Designing a minibinder against a Spirosoma acyl carrier protein

The target is an acyl carrier protein from Spirosoma, or possibly one domain of it.

Target sequence: MHEEPVQRPTFDEFTLFIREVVGYPNRKAVTPETLFENDMGVTGDDGVDLLEATEKRFNTDWTDFRAVFNLKPDEYLFGPEGFGLFPLWWLGIGRKPIIRPLTVGELYAVVCRTMRA

The site combines an acidic helix with neighbouring helices and loops rich in hydrophobic residues. The binder is a helical protein of 92 residues.

Starting binder: SENELIEALIKIAKGRVDYLVESFKTKSLFGPVEYATFQALDLFEYLLSQNISEEQRKKVIDYKNRLEANFSKARGDPKVKKEIYERFKKLN

Backbone model:
Amino acid sequence: MHEEPVQRPTFDEFTLFIREVVGYPNRKAVTPETLFENDMGVTGDDGVDLLEATEKRFNTDWTDFRAVFNLKPDEYLFGPEGFGLFPLWWLGIGRKPIIRPLTVGELYAVVCRTMRA
Amino acid sequence: SENELIEALIKIAKGRVDYLVESFKTKSLFGPVEYATFQALDLFEYLLSQNISEEQRKKVIDYKNRLEANFSKARGDPKVKKEIYERFKKLN
């Protein structure tokens, strides 16, 4: 495979990539404060797909994923899939997950910080 | 009843395993996939600690074994994967 040096994207270039992956309409604004879940509807498996596509596109080093995103032990990016997940922690089974919101600006900053040379 | 709750939890365990076996084929241990894996392990641990029938126990062990057999396909942080392997070992 040919490997070109991966240049740091501008925020505008990054948002074009996000729009393509998410299928987000051009008429809707994307800013650094835009929330993937609440604003763009990216949840569950779509969130995993977004993170994988981003990692591949920008050749980032997310080996230590929780440290990269500064996640505490019970924190997760993106909620579990939809309605129908029974809250097992109400029965004392496991611990309640904390879904940490992710903005477009935050993901952009992580990408810029973690891109491999 | 207690048995009805156990049966419902076993159904939930099956659903989680079905989801994870499919997810491990194509997705990394990020976010919901990672969470659901630990949730399944917590659920197996709970169910196996309860007074359940031999039939119920066999279902739980079968689900655990199926998840474990497919976990080698999962792509993710080696430290997280090691932790999950240790959890499988403790469950037999």
């Amino acid at each position: 495979m040919h490997e070109e040096p991966v240049q740091r994207p501008t925020f505008d270039e990054f948002t074009l990539f996000i729009r393509e992956v998410v299928g987000y309409p051009n008429r809707k604004a994307v800013t650094p404060e835009t929330l993937f879940e609440n604003d763009m509807g990216v949840t569950g498996d779509d969130g995993v797909d977004l993170l994988e596509a981003t990692e591949k596109r920008f050749n980032t080093d997310w080996t230590d994923f929780r440290a990269v995103f500064n996640l505490k032990p019970d924190e997760y990016l993106f909620g579990p899939e939809g309605f129908g997940l029974f809250p097992l922690w109400w029965l004392g089974i496991g611990r309640k997950p904390i879904i940490r919101p992710l903005t477009v600006g935050e993901l952009y900053a992580v990408v810029c910080r973690t891109m491999r040379a | 009843s207690e048995n009805e709750l156990i049966e419902a939890l076993i159904k939930i365990a099956k659903g989680r395993v079905d989801y994870l076996v499919e997810s491990f084929k194509t997705k990394s241990l990020f976010g919901p996939v990672e969470y659901a894996t630990f949730q399944a392990l917590d659920l197996f641990e709970y169910l196996l600690s309860q007074n359940i029938s031999e039939e119920q126990r066999k279902k739980v062990i079968d689900y655990k074994n199926r998840l474990e057999a497919n976990f080698s396909k999962a792509r993710g942080d080696p430290k997280v994967k090691k932790e999950i392997y240790e959890r499988f070992k403790k469950l037999n």

All structures and binding outcomes here come from computer prediction, not measurement. Substitutions are always in the binder, and target residues are marked as such. Each trial modifies the best design so far and is compared with it.

Trial 1. Is the variant with L9F and R16Y, both in helix 1, a stronger binder? Result: No, it is predicted to be equivalent, and is set aside. F9 keeps leucine's contact with target I93 and adds L91. R16 only grazes the target, whereas Y16 meets its L85 and L88 and hydrogen-bonds to its F86 backbone. These extra contacts bring no net benefit.

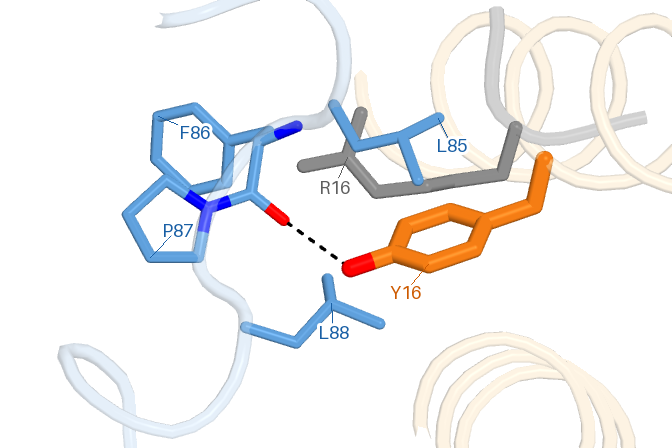
R16Y near target L85, F86 and L88, with the old side chain gray, the new one orange and target residues blue. Here and below, any dashes link polar atoms that lie close in one sampled model; a bond that most other predictions lack is treated as absent in the text.

Trial 2. Rank L43Y, in helix 2, against the best design so far: which binds more strongly? Result: The existing design, by prediction, so L43 stays. Leucine touches target L88 and I93. Tyrosine keeps L88 and hydrogen-bonds to the target's F86 backbone, but both it and binder L9 lose I93. The larger ring probably disturbs this hydrophobic cluster.

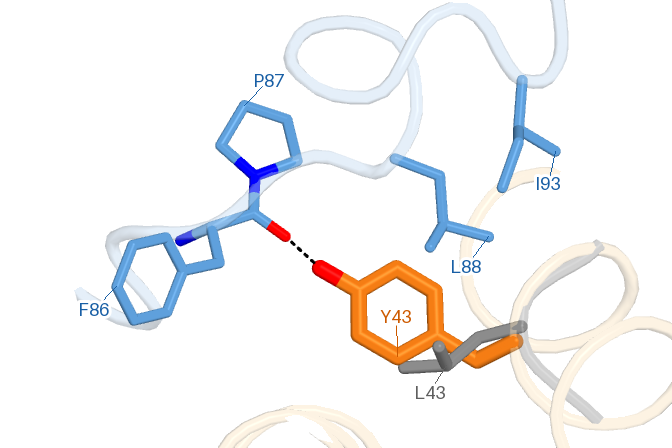
L43Y near target F86, L88 and I93.

Trial 3. Say whether F30M, in the loop before helix 2, raises binding. Result: It does in the prediction, and is carried forward. Methionine retains phenylalanine's contacts with target V48, L51 and F65 but leaves E52. An aliphatic chain may fit this hydrophobic patch better than a rigid ring.

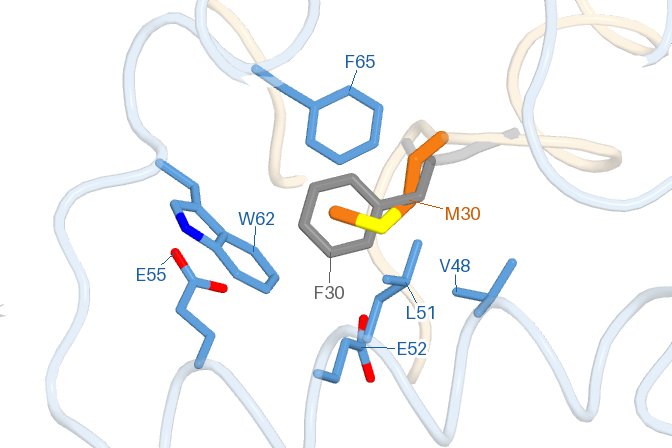
F30M among target V48, L51, E52 and F65.

Trial 4. True or false: Y35K, in helix 2, would cost some binding. Result: False; predicted binding is retained, but without a gain Y35 stays. Lysine still lies against target Y76 and P97, perhaps through its hydrocarbon stem. It loses target P80, while binder P32 loses target F78 and P80.

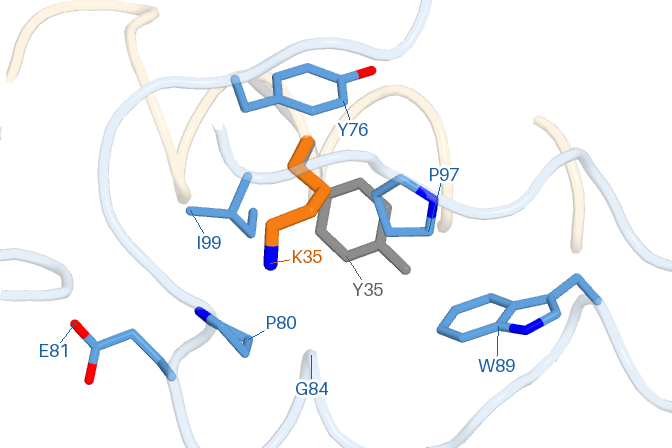
Y35K beside target Y76, P80 and P97.

Trial 5. Does R16L, in helix 1, improve binding? Result: Yes, modelled binding improves, and L16 is kept. In the current design arginine touches target F83, as does its replacement. Binder I12 now reaches F83 too, and binder Q39 gains a hydrogen bond to the target's G84 backbone. A compact, uncharged side chain may let this region settle closer.

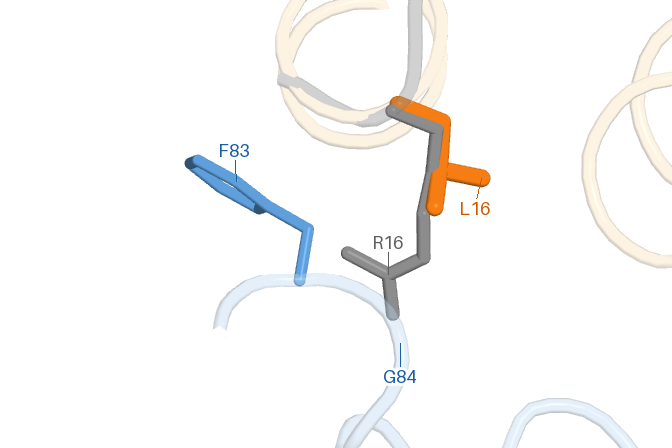
R16L near target F83 and G84.

Trial 6. Is the L9G variant, altered in helix 1, a stronger binder? Result: No, it is predicted to be weaker, and is dropped. Leucine rests against target I93, while glycine makes no lasting contact. Losing hydrophobic bulk, along with glycine's tendency to loosen helices, could explain the decline.

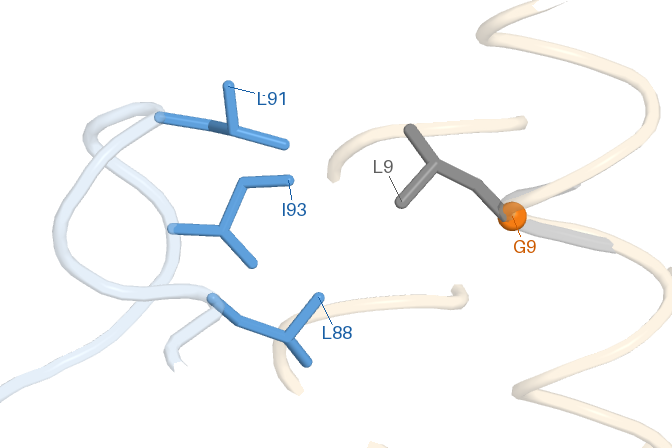
L9G near target L88, L91 and I93.

Trial 7. Which binds more strongly, Q39L in helix 2 or the best design so far? Result: The existing design is predicted stronger, so Q39 remains. Glutamine hydrogen-bonds to the target backbone at G84 and F86. Leucine cannot, and keeps only the contact with target L88. Binder I12 also shifts from target F83 and F86 to L88. The polar amide appears to position this region.

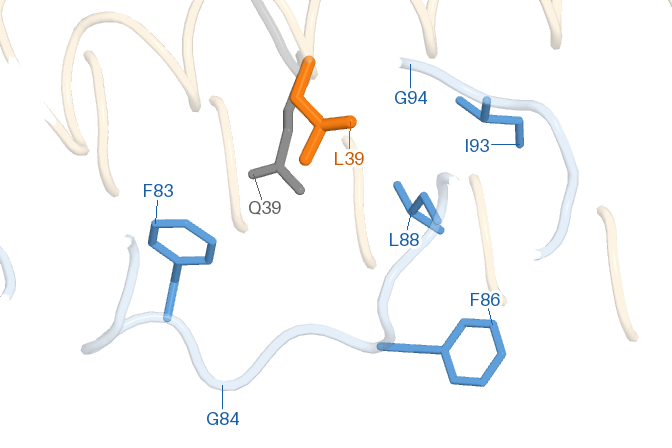
Q39L near target G84, F86 and L88.

Trial 8. Say whether K11E, in helix 1, raises binding. Result: It doesn't; computed binding is flat, and K11 stays. Both side chains hardly reach target F83, which probably explains why reversing the charge matters so little.

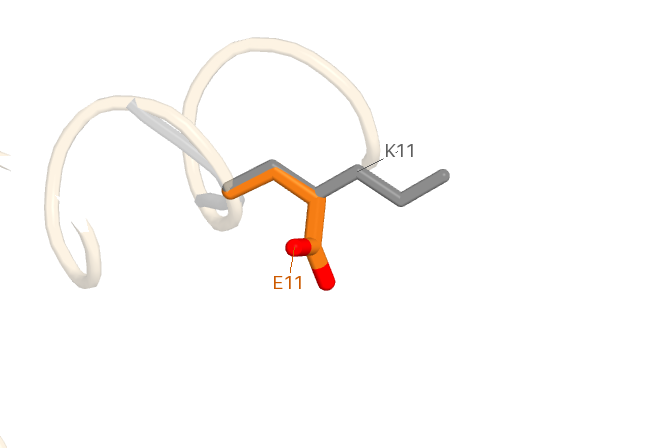
K11E, with no target residue near enough to be drawn.

Trial 9. True or false: M30L, in the loop before helix 2, would cost some binding. Result: False; predicted binding holds level, and M30 remains. Leucine touches the same target V48, L51 and F65, although binder V80 loses target R66. Either aliphatic side chain seems to suit this patch.

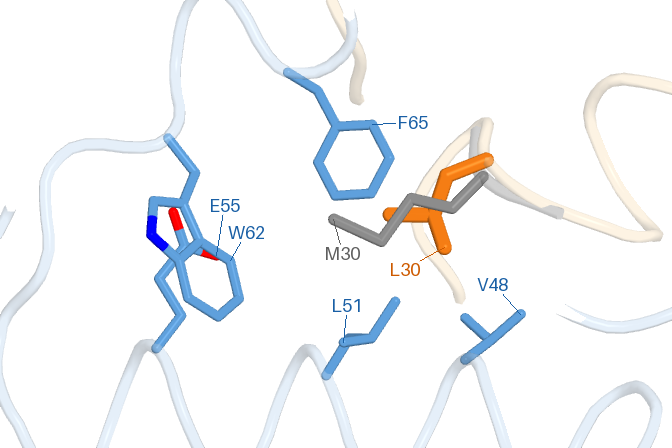
M30L among target V48, L51 and F65.

Trial 10. Do E34D and Y35R, together in helix 2, improve binding? Result: No, predicted binding is on a par, and neither is kept. D34 preserves glutamate's salt bridge to target R66 and its contact with Y76. R35 covers target Y76, P80 and P97 as tyrosine does and adds a hydrogen bond to the G84 backbone. Binder Q39 loses its bond to target F86, possibly offsetting that addition.

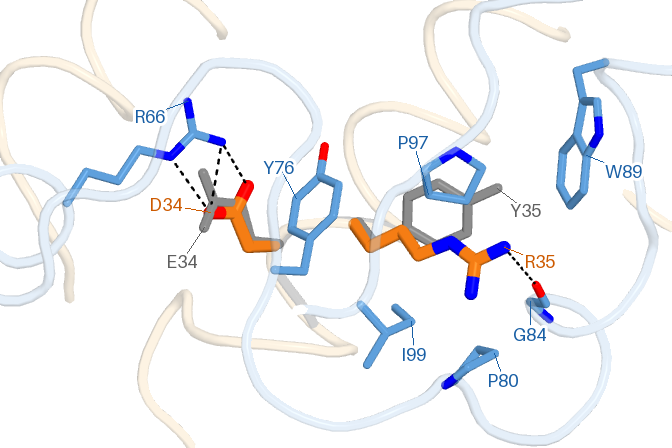
E34D and Y35R near target R66, Y76, P80 and G84.

Trial 11. Is the variant with I12L in helix 1 and G31M in the following loop a stronger binder? Result: No, it is predicted to be much weaker, and is discarded. Position 12 trades target F83 for L88 while keeping F86. M31 presses against target Y76, which glycine only skims. Binder P32 loses target F78, and binder Q39 its bond to target G84. Crowding at position 31 is plausible, but neither substitution is tested alone.

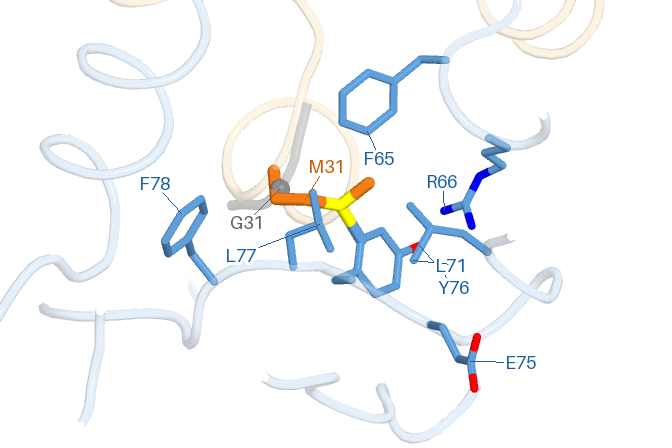
G31M near target Y76, L77 and F78.

Trial 12. Rank Y35H, in helix 2, against the best design so far. Result: Neither leads; they look equivalent in the prediction, and Y35 stays. Histidine's smaller ring keeps target Y76 and P97 but gives up P80. As with lysine, that contact appears dispensable.

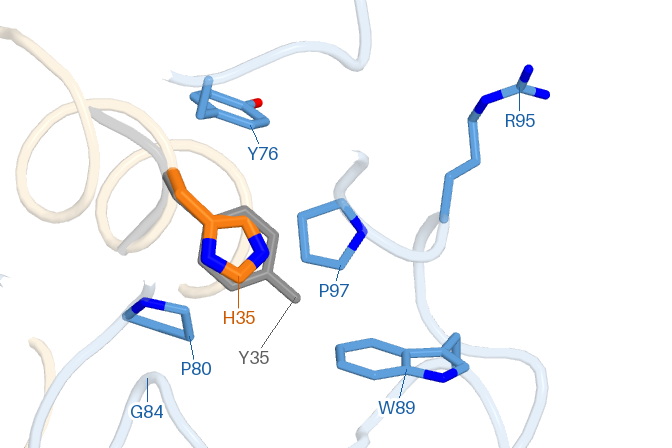
Y35H beside target Y76, P80 and P97.

Trial 13. Say whether K27R, in the loop before helix 2, and V33I, in that helix, together raise binding. Result: They do in the prediction, and both are carried forward. Arginine keeps lysine's salt bridge to target D49, adds one to D45 and touches V48. Isoleucine rests against target V48, which valine scarcely reaches. Broader charge pairing and closer hydrophobic fit may both help, but their effects cannot be separated.

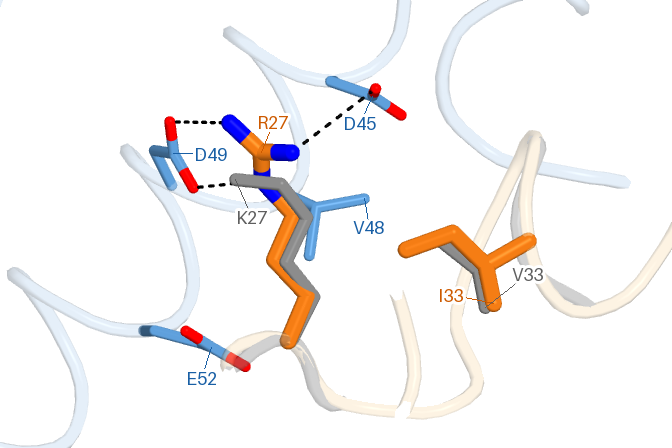
K27R and V33I near target D45, V48 and D49.

Trial 14. True or false: D77V, in the loop before helix 4, would cost some binding. Result: True, predicted binding falls, so D77 stays. Aspartate sits near the like charge of target D64, but hydrogen-bonds to the target backbone at F65 and R66. Valine touches target T63 and F65 without those bonds, and binder P78 and V80 lose their contacts. The hydrogen bonds seem to outweigh the repulsion.

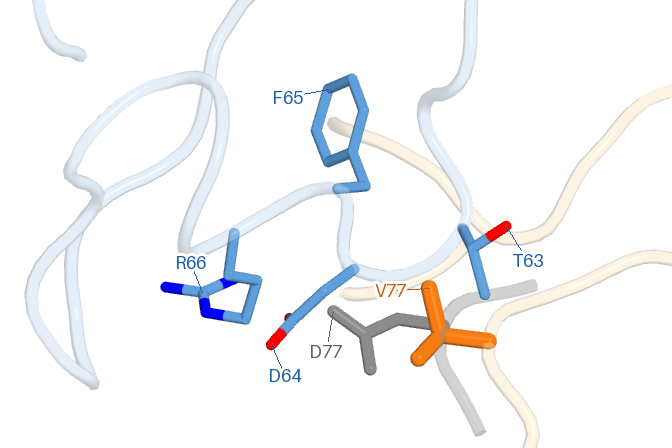
D77V near target T63, D64, F65 and R66.

Trial 15. Does Q39M, in helix 2, improve binding? Result: No, modelled binding declines, and it is dropped. Methionine meets target L88 but forfeits glutamine's hydrogen bonds to the target's G84 and F86 backbone. Binder I12 again loses target F83. This echoes Q39L and suggests that hydrophobic contact cannot replace the amide.

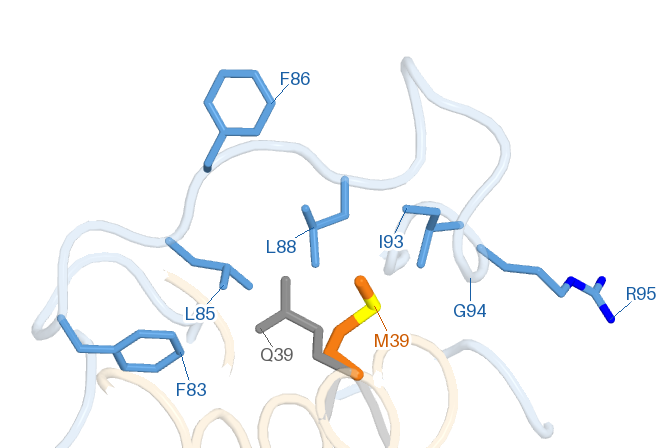
Q39M near target F83, F86 and L88.

Trial 16. Is the variant with P32Y in helix 2 and D77L in the loop before helix 4 a stronger binder? Result: No, it is predicted to be far weaker, and is discarded. Proline nestles among target G44, V48, F78 and P80; tyrosine hydrogen-bonds to target D45 but loses G44 and F78. L77 abandons aspartate's bonds to the target backbone and finds no stable contact. D77V suggests that position 77 contributes, but the share due to P32Y is unknown.

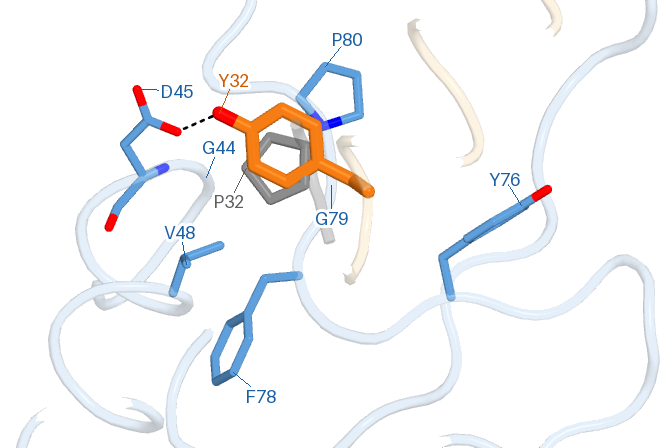
P32Y among target G44, D45, V48, F78 and P80.

Trial 17. Which binds more strongly, D42T in helix 2 or the best design so far? Result: Neither; their predicted binding is similar, and D42 stays. Aspartate touches target G94, while threonine touches the adjacent I93. The negative charge appears unnecessary here.

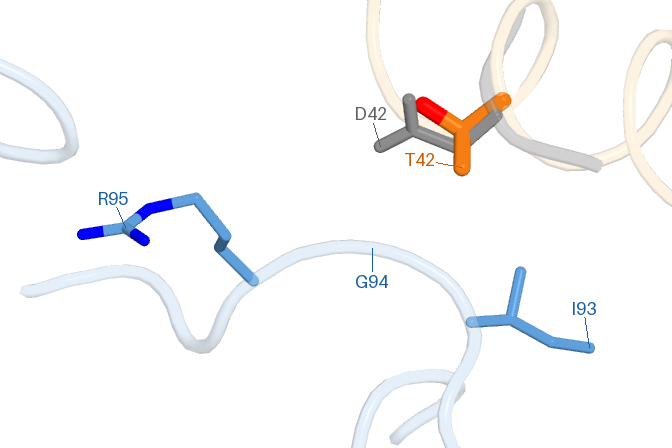
D42T near target I93 and G94.

Trial 18. Say whether L5F, in helix 1, raises binding. Result: It doesn't; computed binding is level, and L5 stays. Phenylalanine reaches target L91, which leucine only brushes, but binder L9 loses target I93. One hydrophobic contact may simply replace another.

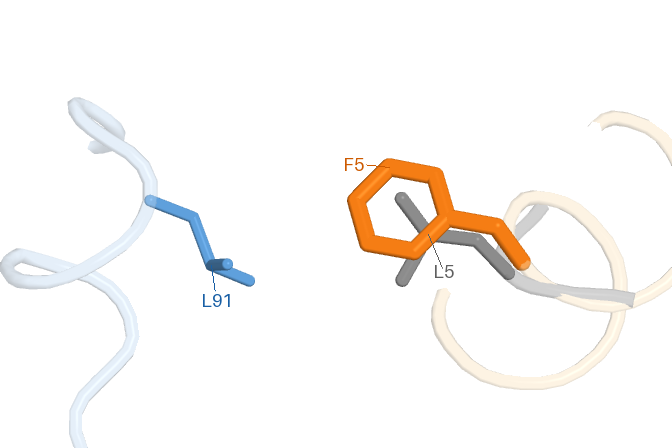
L5F near target L91.

The best design overall comes from trial 13 and carries R16L, K27R, F30M and V33I. It is predicted to bind far better than the starting design, and its interface is modelled with confidence.

Final binder: SENELIEALIKIAKGLVDYLVESFKTRSLMGPIEYATFQALDLFEYLLSQNISEEQRKKVIDYKNRLEANFSKARGDPKVKKEIYERFKKLN

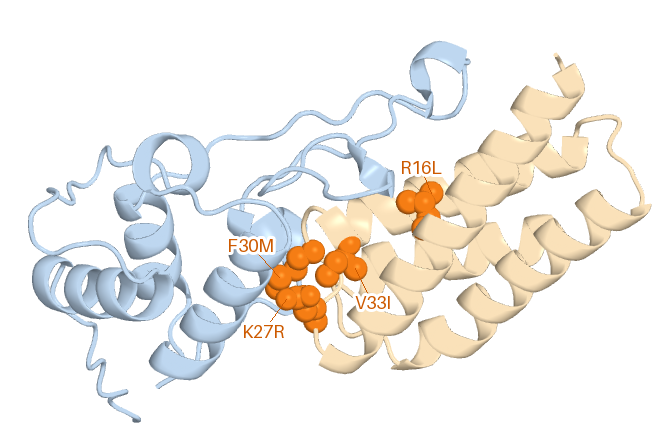
The final complex, with the target pale blue, the binder pale orange and the side chains changed by R16L, K27R, F30M and V33I as orange spheres.

On the target's acidic helix, the predictions favor combining arginine at binder position 27, facing target D45 and D49, with isoleucine at 33, against target V48. Position 30 suits methionine or leucine against target V48, L51 and F65. The target's F83, F86, L88 and I93 are well served by aliphatic side chains at binder positions 9, 12, 16 and 43.

The predictions also favor polar groups that bond to the target backbone: binder Q39 to G84 and F86, and binder D77 to F65 and R66. Binder E34 pairs with target R66, a bridge that aspartate also makes. Positions 5, 11, 35 and 42 tolerate the changes tried.

The predictions argue against hydrophobic replacements at 39 or 77, glycine at 9 and tyrosine at 43. Binder I12, G31 and P32 are safest left alone, although they change only in paired substitutions, so their individual importance remains uncertain.